The binder, an antibody Fv, covers a surface of the acyl carrier protein from Dyadobacter where loops with exposed backbone meet helices bearing acidic and hydrophobic side chains. All structures and outcomes described here are computed predictions, and none comes from an experiment.

Target sequence: MNEQIRALLAANCGLPYHSITDDANLSKDLGLDSLDTVDLVLQLEDLFKISIPDEDYQRLQTVRQFCEYLEGKVVATA

Starting design: VH: EVKLEESGGGLVQPGGSMKLSCAASGFTSGIGKFDWVRQSPEKGLEWVAEIKKEKNNYATNYAESVKGRFTISRDDSRSVVYLQMNNLKPEDTGIYYCTGNSFEYWGQGTTLTVSS VL: DIVLTQSPASLAVSLGQRATISCRASESVIGSRVNRLNWFQQKAGQPPKFLIYAGSILKSGVPARFSGSGSGTDFSLIIHPVEEDDTAVYFCQQVKNRPYTFGGGTKLEIK

Predicted starting complex, target first:
Amino acid sequence: MNEQIRALLAANCGLPYHSITDDANLSKDLGLDSLDTVDLVLQLEDLFKISIPDEDYQRLQTVRQFCEYLEGKVVATA
Amino acid sequence: EVKLEESGGGLVQPGGSMKLSCAASGFTSGIGKFDWVRQSPEKGLEWVAEIKKEKNNYATNYAESVKGRFTISRDDSRSVVYLQMNNLKPEDTGIYYCTGNSFEYWGQGTTLTVSS
Amino acid sequence: DIVLTQSPASLAVSLGQRATISCRASESVIGSRVNRLNWFQQKAGQPPKFLIYAGSILKSGVPARFSGSGSGTDFSLIIHPVEEDDTAVYFCQQVKNRPYTFGGGTKLEIK
């Protein structure tokens, strides 16, 4: 799960997988603007059959926060 | 922290040239996408130019009103974004903002006045 | 170019009440299933501050009393409850097509 999410981040950012650290900020370190994040979330919602409400986007600022949120969300729906 | 600081504005005569600088710190080298946006009482907020990230080969786009006269560029080793403005017109007068990460970060702006 | 028309041009709202600001686009701002519409707040003497993206999603650090709604061509920014600090001009922006364009702004005052 965490490695799948990191692989998707690396692919969408155009960066090597190994450069995706837990403390990396999605915007200033990975270059994902807010709309890039929405586009990525839509892909993840389709892939994992989950729903991510608008109010939760504020919690998704670092790789760690993003991965922990998505893992919790997928477990809750399984 | 991301910080954007514009400089280089001032008074210039029509037909003149001016180069704006934006000190853009807090981004990993090559990661930031930057835009210039200007603001005037007559036209409000206007998008001027963009320069994309390293992964997009630093591609640039311009508003039609400035195309051929303005050039956006960046030097990632110095963390600076530039706007070279040539053949300036009175309608180019305004406050010029440097923005980062698709308008999520803004500097304080620098004022350009094009007047005889 | 996509024209954004904001209404009203100004409004005065009592402290604690609801303010609603409209933005209408000349054509749909949906791209790849996402409303490509932003909202900004600009206080006197300051640059615009990014509030909302994708029509409805709050930028980190923006108070929950701000919300956005709408889709396609019709969008609203809602402030409830209105606080003294909300005195500003509010702008919508579309980022679906270049050139990116802004609305004319709506001035909010606390009466």

Binder residues carry the prefix VH or VL, and unprefixed residues belong to the target. Numbering is sequential along each chain rather than by an antibody scheme. In the starting design, VH lies mainly over the stretch from S27 to S34 and the region around C13, while VL covers the helical surface that includes V38, D39, D46 and Y57. Each mutant is made from and compared with the parent sequence, meaning the best design up to that point.

The first mutant combines VH E104D with VL S56V, VL I57G and VL L58T, and it ranks far worse. In the parent sequence, VH E104 hydrogen-bonds to the side chain and backbone of S34, VL S56 bonds to D54, and VL I57 rests against D54 and Y57. A shorter aspartate and a glycine could forfeit some of these contacts, but the mutant cannot be placed reliably on the target.

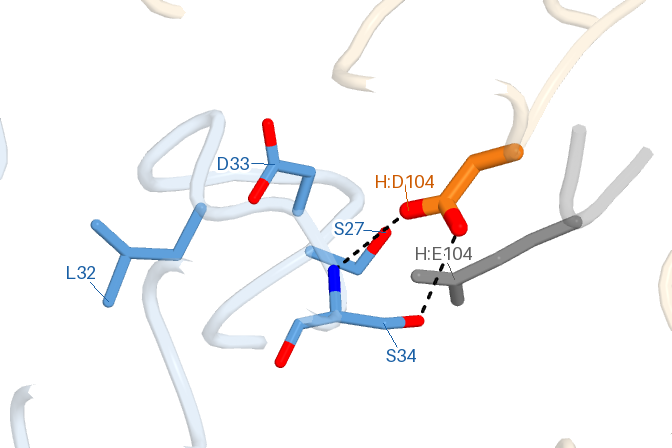
VH E104D is shown near S27, L32, D33 and S34, with the old side chain in gray, the new one in orange and the target residues in blue. Here and below, any dashes link polar atoms that lie close in one sampled model; the description keeps to bonds found in a majority of the models.

VH N101K with VL Y53S, VL K59R and VL S60T is strongly disfavored by the calculation. Beforehand, VH N101 lies against D33, VL Y53 covers S34 and V38, and VL K59 and VL S60 hydrogen-bond to Q58 and Q61, respectively. No dependable complex emerges, so any attraction between the new lysine and D33 appears insufficient to offset the other changes, which include the loss of an aromatic ring.

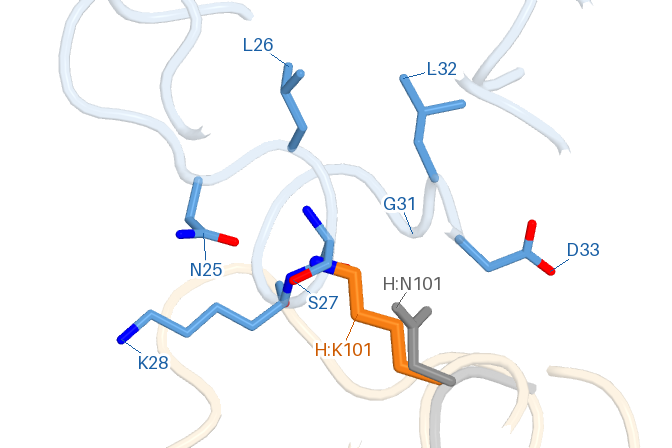
VH N101K is overlaid on the parent's pose, among N25 to K28 and G31 to D33.

The mutant carrying VH G32S, VH E54K, VH K55N and VH N101T ranks better and becomes the parent sequence. In CDR-H2, VH N55 hydrogen-bonds to the C13 backbone, whereas the lysine bonded to the N12 backbone and leaned on C13. In CDR-H3, VH T101 keeps the contact with D33. The other two positions have no persistent target contact before or after, and the gain cannot be assigned to any one edit.

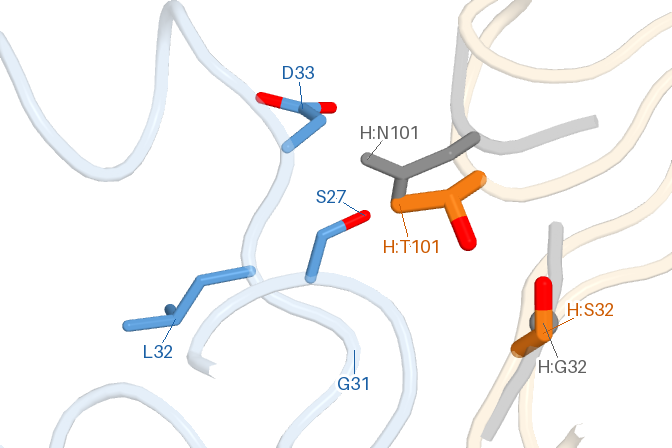
VH N101T and VH G32S are shown with S27, G31, L32 and D33.

Pairing VH I31N with VL N38I is predicted to boost binding, and both edits are carried forward. In CDR-H1, VH I31 lay against L15 and L30; the asparagine retains L15 and adds a hydrogen bond to the D29 backbone. An amide plausibly suits this mix of hydrophobic surface and exposed backbone. The VL edit gives up only a glancing contact with L35.

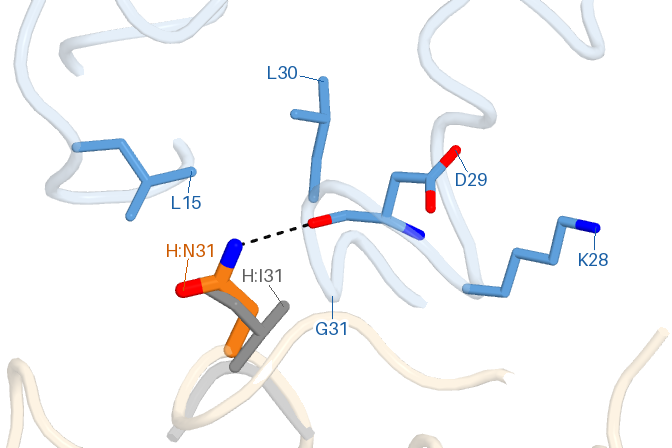
VH I31N appears beside L15 and K28 to G31.

VH N31T together with VL R36L gives a much poorer predicted binder. The threonine bonds to the backbone of K28 instead of D29 and loses L15. In CDR-L1, the leucine touches L35 but cannot keep the arginine's salt bridge to D39. VL R33 switches from D46 to D39, so an unpaired acid may account for part of the loss.

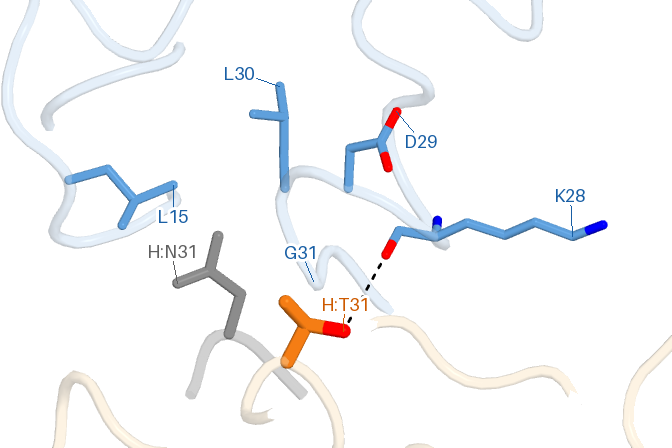
VH N31T is drawn with L15 and K28 to G31.

Combining VH Y105H, VL R36A, VL Y53I and VL I57L is predicted to be severely damaging. The replaced residues supply a hydrogen bond to S27, the D39 salt bridge, and packing against S34, V38, D54 and Y57. Alanine cannot form that salt bridge, but the modelled complex is too uncertain to show what else changes.

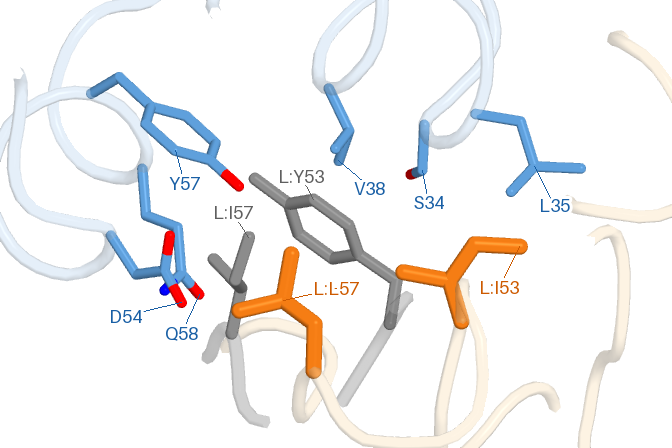
VL I57L and VL Y53I are shown with S34, L35, V38, D54, Y57 and Q58.

With VH K53I, VH N55T, VH T101H and VH E104Q, the design ranks far worse. In the parent sequence, VH K53 bonds to the C13 backbone, VH N55 to the backbones of C13 and G14, and the two CDR-H3 residues sit against D33. Glutamine would remove the like-charge approach of VH E104 to D33, while isoleucine gives up a hydrogen-bond donor. Without a trustworthy pose, the actual cause remains open.

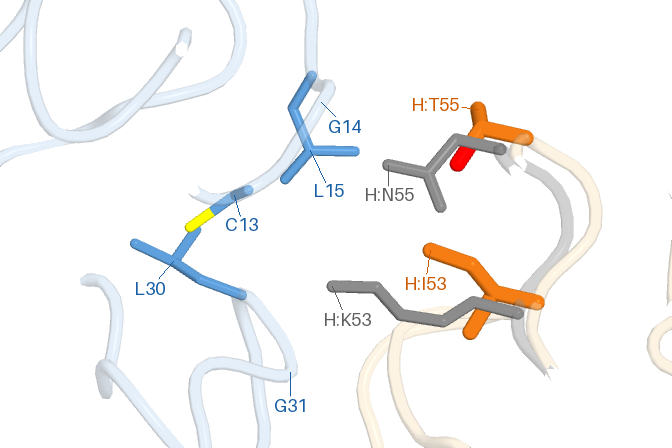
VH N55T and VH K53I are laid onto the parent's pose near C13, G14, L15, L30 and G31.

VH F27Y with VL R33N, VL V34P and VL I57V is predicted to diminish binding sharply. VL R33 had lain along L42 and paired with D46, and VL V34 had met V38. Asparagine lacks the arginine's reach and charge, and proline may distort CDR-L1, although the mutant's placement is too doubtful to confirm either effect.

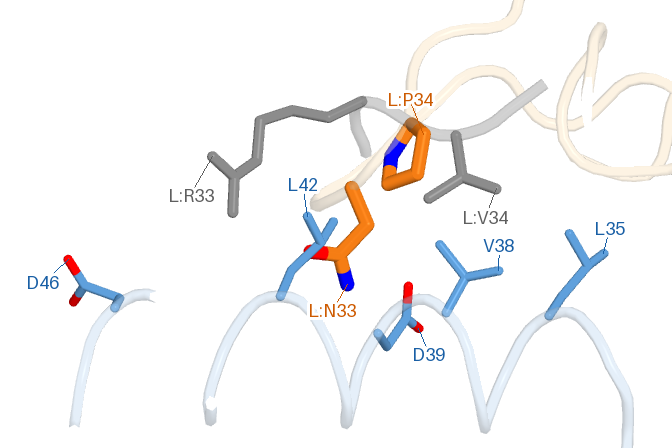
VL V34P and VL R33N appear with L35, V38, D39, L42 and D46.

VH S102G, accompanied by the reversion VL I38N, is favored by the calculation, and both enter the parent sequence. Glycine surrenders the serine's hydrogen bond and packing with D33, while VL N38 again grazes L35. Elsewhere, VH T101 gains a bond to the S27 backbone and contact with G31, VH F27 settles against K28, and the charge of VH E104 no longer lies close to that of D33, though VL R33 leaves L42. Glycine may let CDR-H3 seat more comfortably, but the two edits are not tested separately.

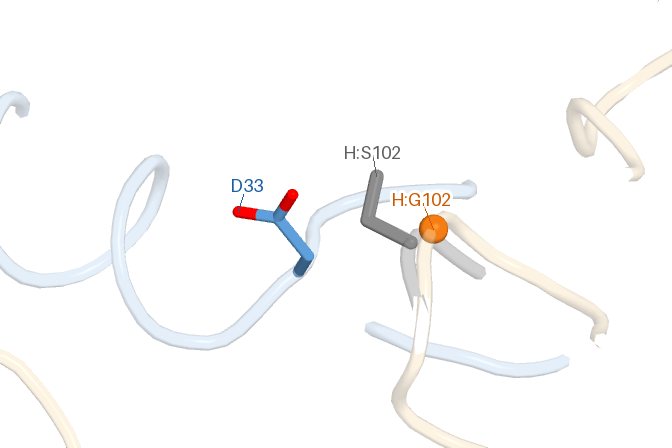
VH S102G is shown next to D33.

A mutant with VH N55I, VH T101G, VL L37M and VL K59Q ranks far worse. Isoleucine still touches G14 but loses the backbone bonds to C13 and G14. Glycine only skims D33, where threonine had also engaged S27, G31 and L32. The bonds from VL K59 to S34 and from VH Y105 to S27 disappear too, suggesting a broad loss of polar anchoring. VL M37 has no stable target contact.

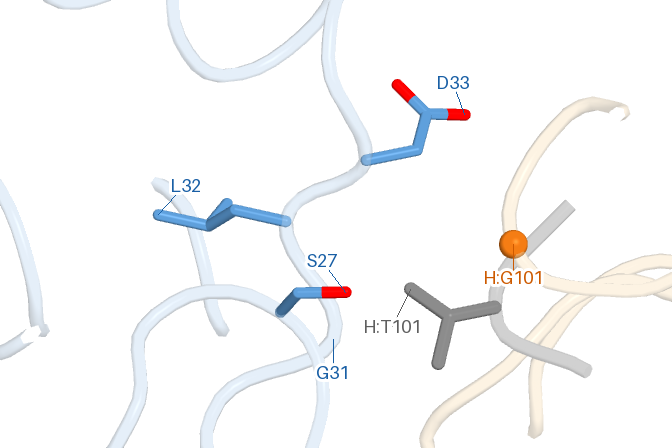
VH T101G is drawn with S27, G31, L32 and D33.

VH F27I, VH Y105P, VL R36T and VL I57L together are heavily disfavored by the calculation. In the parent sequence, both VH aromatic residues contact K28, VH Y105 bonds to S27, and VL R36 lies on L35 while pairing with D39. Removing the rings and the positive charge is a plausible cause, but no reliable binding geometry is obtained.

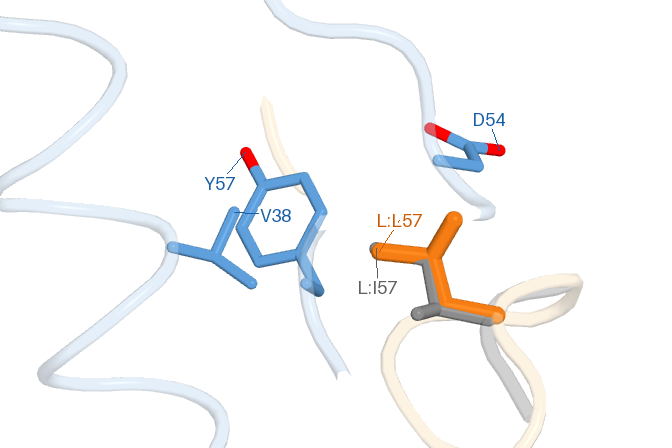
VL I57L is superimposed on the parent's pose beside V38, D54 and Y57.

VH Y105R with VL S32N is a poorer predicted binder. Arginine keeps none of the tyrosine's contacts with S27 and K28, and VL N32, like the serine, stays marginal. VH F27 also loses K28, VH T101 loses S27, and the charge of VH E104 again approaches D33. The tyrosine may therefore help to position its neighbors.

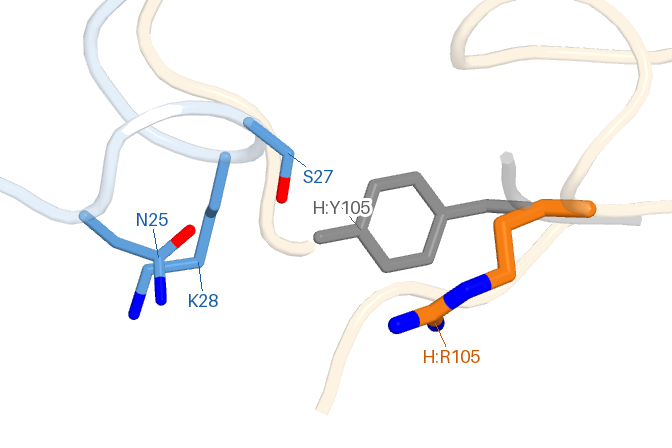
VH Y105R appears with N25, S27 and K28.

Introducing VH G26S and VH T101D is predicted to diminish binding greatly. VH G26 only brushes K28 and D29, whereas VH T101 nestles among S27, G31, L32 and D33. A carboxylate there would probably repel D33, although the mutant has no well-defined pose and the loss of glycine flexibility could also matter.

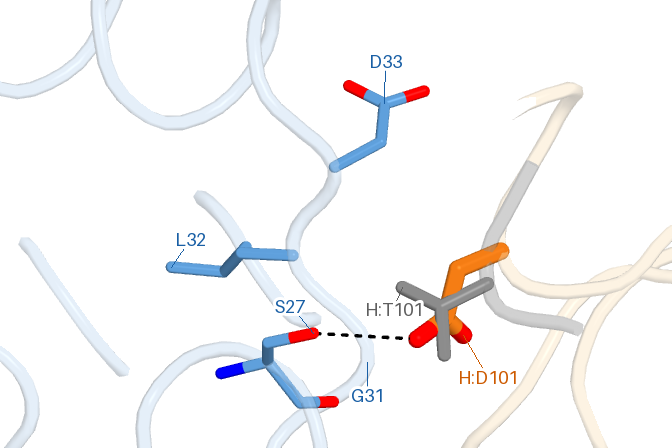
VH T101D is shown among S27, G31, L32 and D33.

The combination of VH N31V, VH N55G, VH Y105T and VL Y53M ranks far worse. Valine contacts L15, D29 and G31 but lacks the bond to the D29 backbone, and glycine drops the bonds to C13 and G14. Threonine fails to hold S27 and K28, while methionine keeps S34 but not V38. The added packing apparently does not make up for these losses.

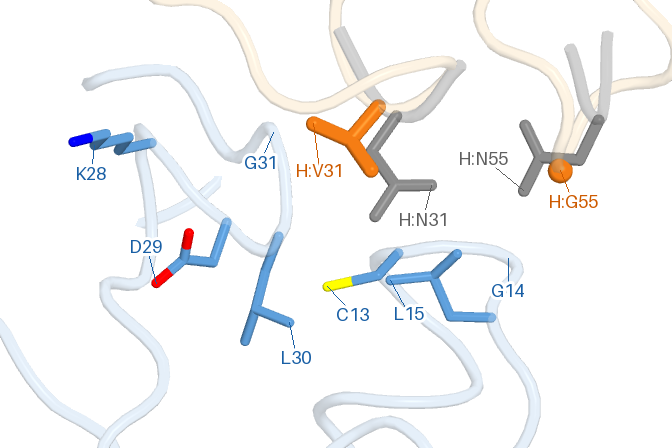
VH N31V and VH N55G are drawn with C13 to L15 and K28 to G31.

VH N55I, VH T101G and VL K59Q recur with VL R98Y, and the set is predicted to be highly damaging. This time VL Q59 keeps a hydrogen bond to S34, and VL Y98, like the arginine, makes no lasting target contact. The two VH positions again lose their bonds to the target backbone, which points to that pair as the likely problem, even though VH K53 gains a salt bridge to D36.

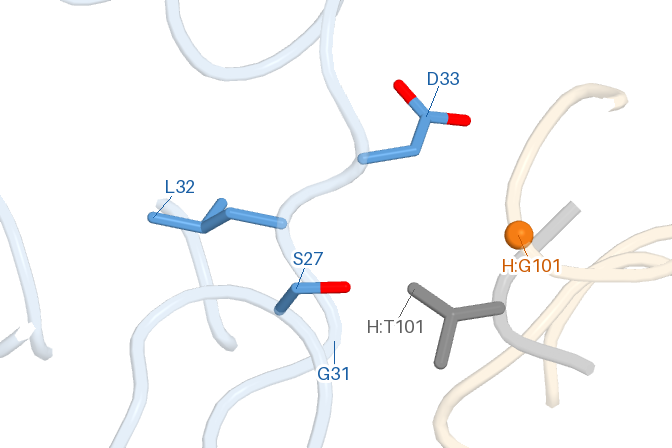
VH T101G in this mutant is shown beside S27, G31, L32 and D33.

VH S32F with the reversion VH T101N is disfavored by the calculation. Phenylalanine presses against S27, K28 and G31, which the serine hardly reached. Asparagine bonds to S27, though no longer to its backbone, and loses L32. VH N31 also leaves L15 and VH K53 loses its bond to C13, so the added bulk may displace neighboring contacts.

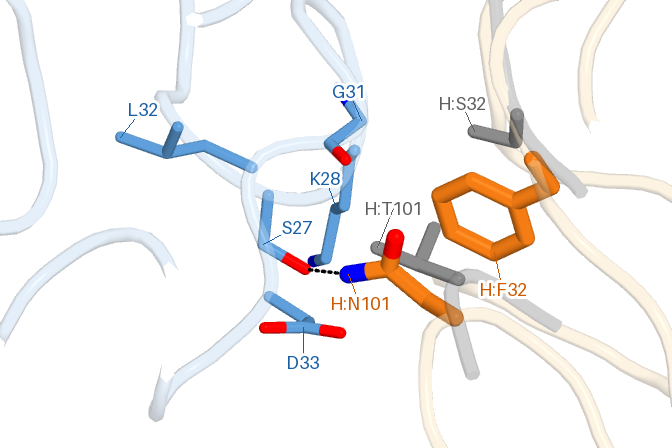
VH T101N and VH S32F appear with S27, K28 and G31 to D33.

VH F27Y paired with VH E104V yields a far poorer predicted binder. In the parent sequence, VH F27 meets K28 and VH E104 bonds to both the side chain and backbone of S34. Tyrosine preserves the ring, whereas valine cannot reproduce those bonds, making it the likelier cause, although no credible complex is available to check.

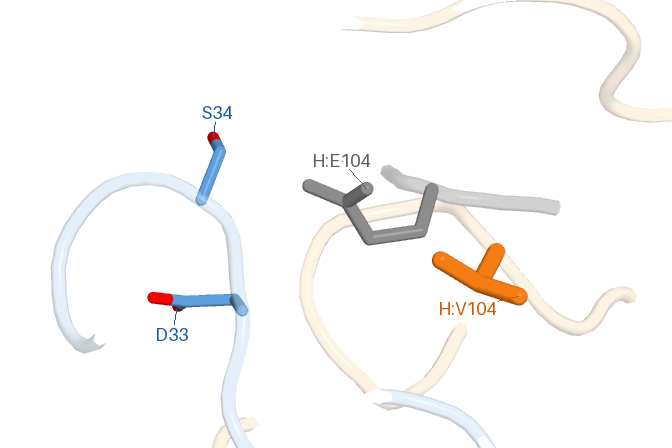
VH E104V is shown with D33 and S34.

The best design overall carries VH I31N, VH G32S, VH E54K, VH K55N, VH N101T and VH S102G, with VL back at its starting sequence. It ranks far better than the starting design, and its interface is predicted with confidence.

Final design: VH: EVKLEESGGGLVQPGGSMKLSCAASGFTSGNSKFDWVRQSPEKGLEWVAEIKKKNNNYATNYAESVKGRFTISRDDSRSVVYLQMNNLKPEDTGIYYCTGTGFEYWGQGTTLTVSS VL: DIVLTQSPASLAVSLGQRATISCRASESVIGSRVNRLNWFQQKAGQPPKFLIYAGSILKSGVPARFSGSGSGTDFSLIIHPVEEDDTAVYFCQQVKNRPYTFGGGTKLEIK

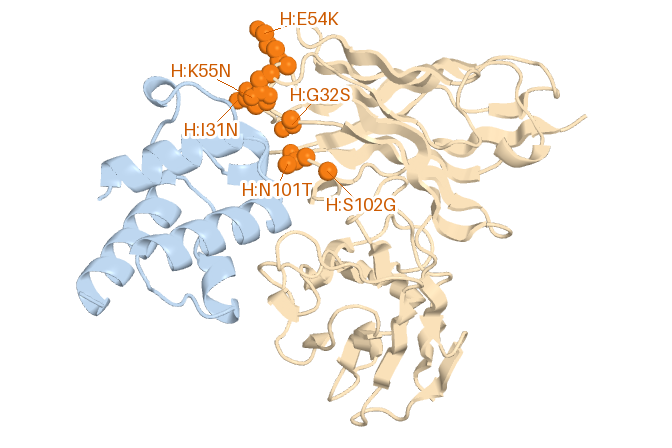
The final complex is shown with the target in pale blue, the binder in pale orange and the side chains that differ from the start as orange spheres.

On the VH side, the predictions favor compact polar side chains that hydrogen-bond to the target's backbone: VH N31 at D29, VH N55 at C13 and G14, and VH T101 at S27, with VH G102 alongside. They also favor keeping VH E104 for S34 and the aromatic VH F27 and VH Y105 around K28. On the VL side, they favor positive charge at VL R33 and VL R36 to pair with D46 and D39, and packing from VL V34, VL Y53 and VL I57 over V38 and Y57.

Because every mutant carries multiple edits, these preferences for single positions are inferences. The predictions argue against trading the polar anchors for hydrophobic residues or glycine, replacing VH T101 with a charged or bulky residue, and removing the interface tyrosines or the salt-bridging arginines. Despite the target's acidity, they give no support to adding positive charge indiscriminately.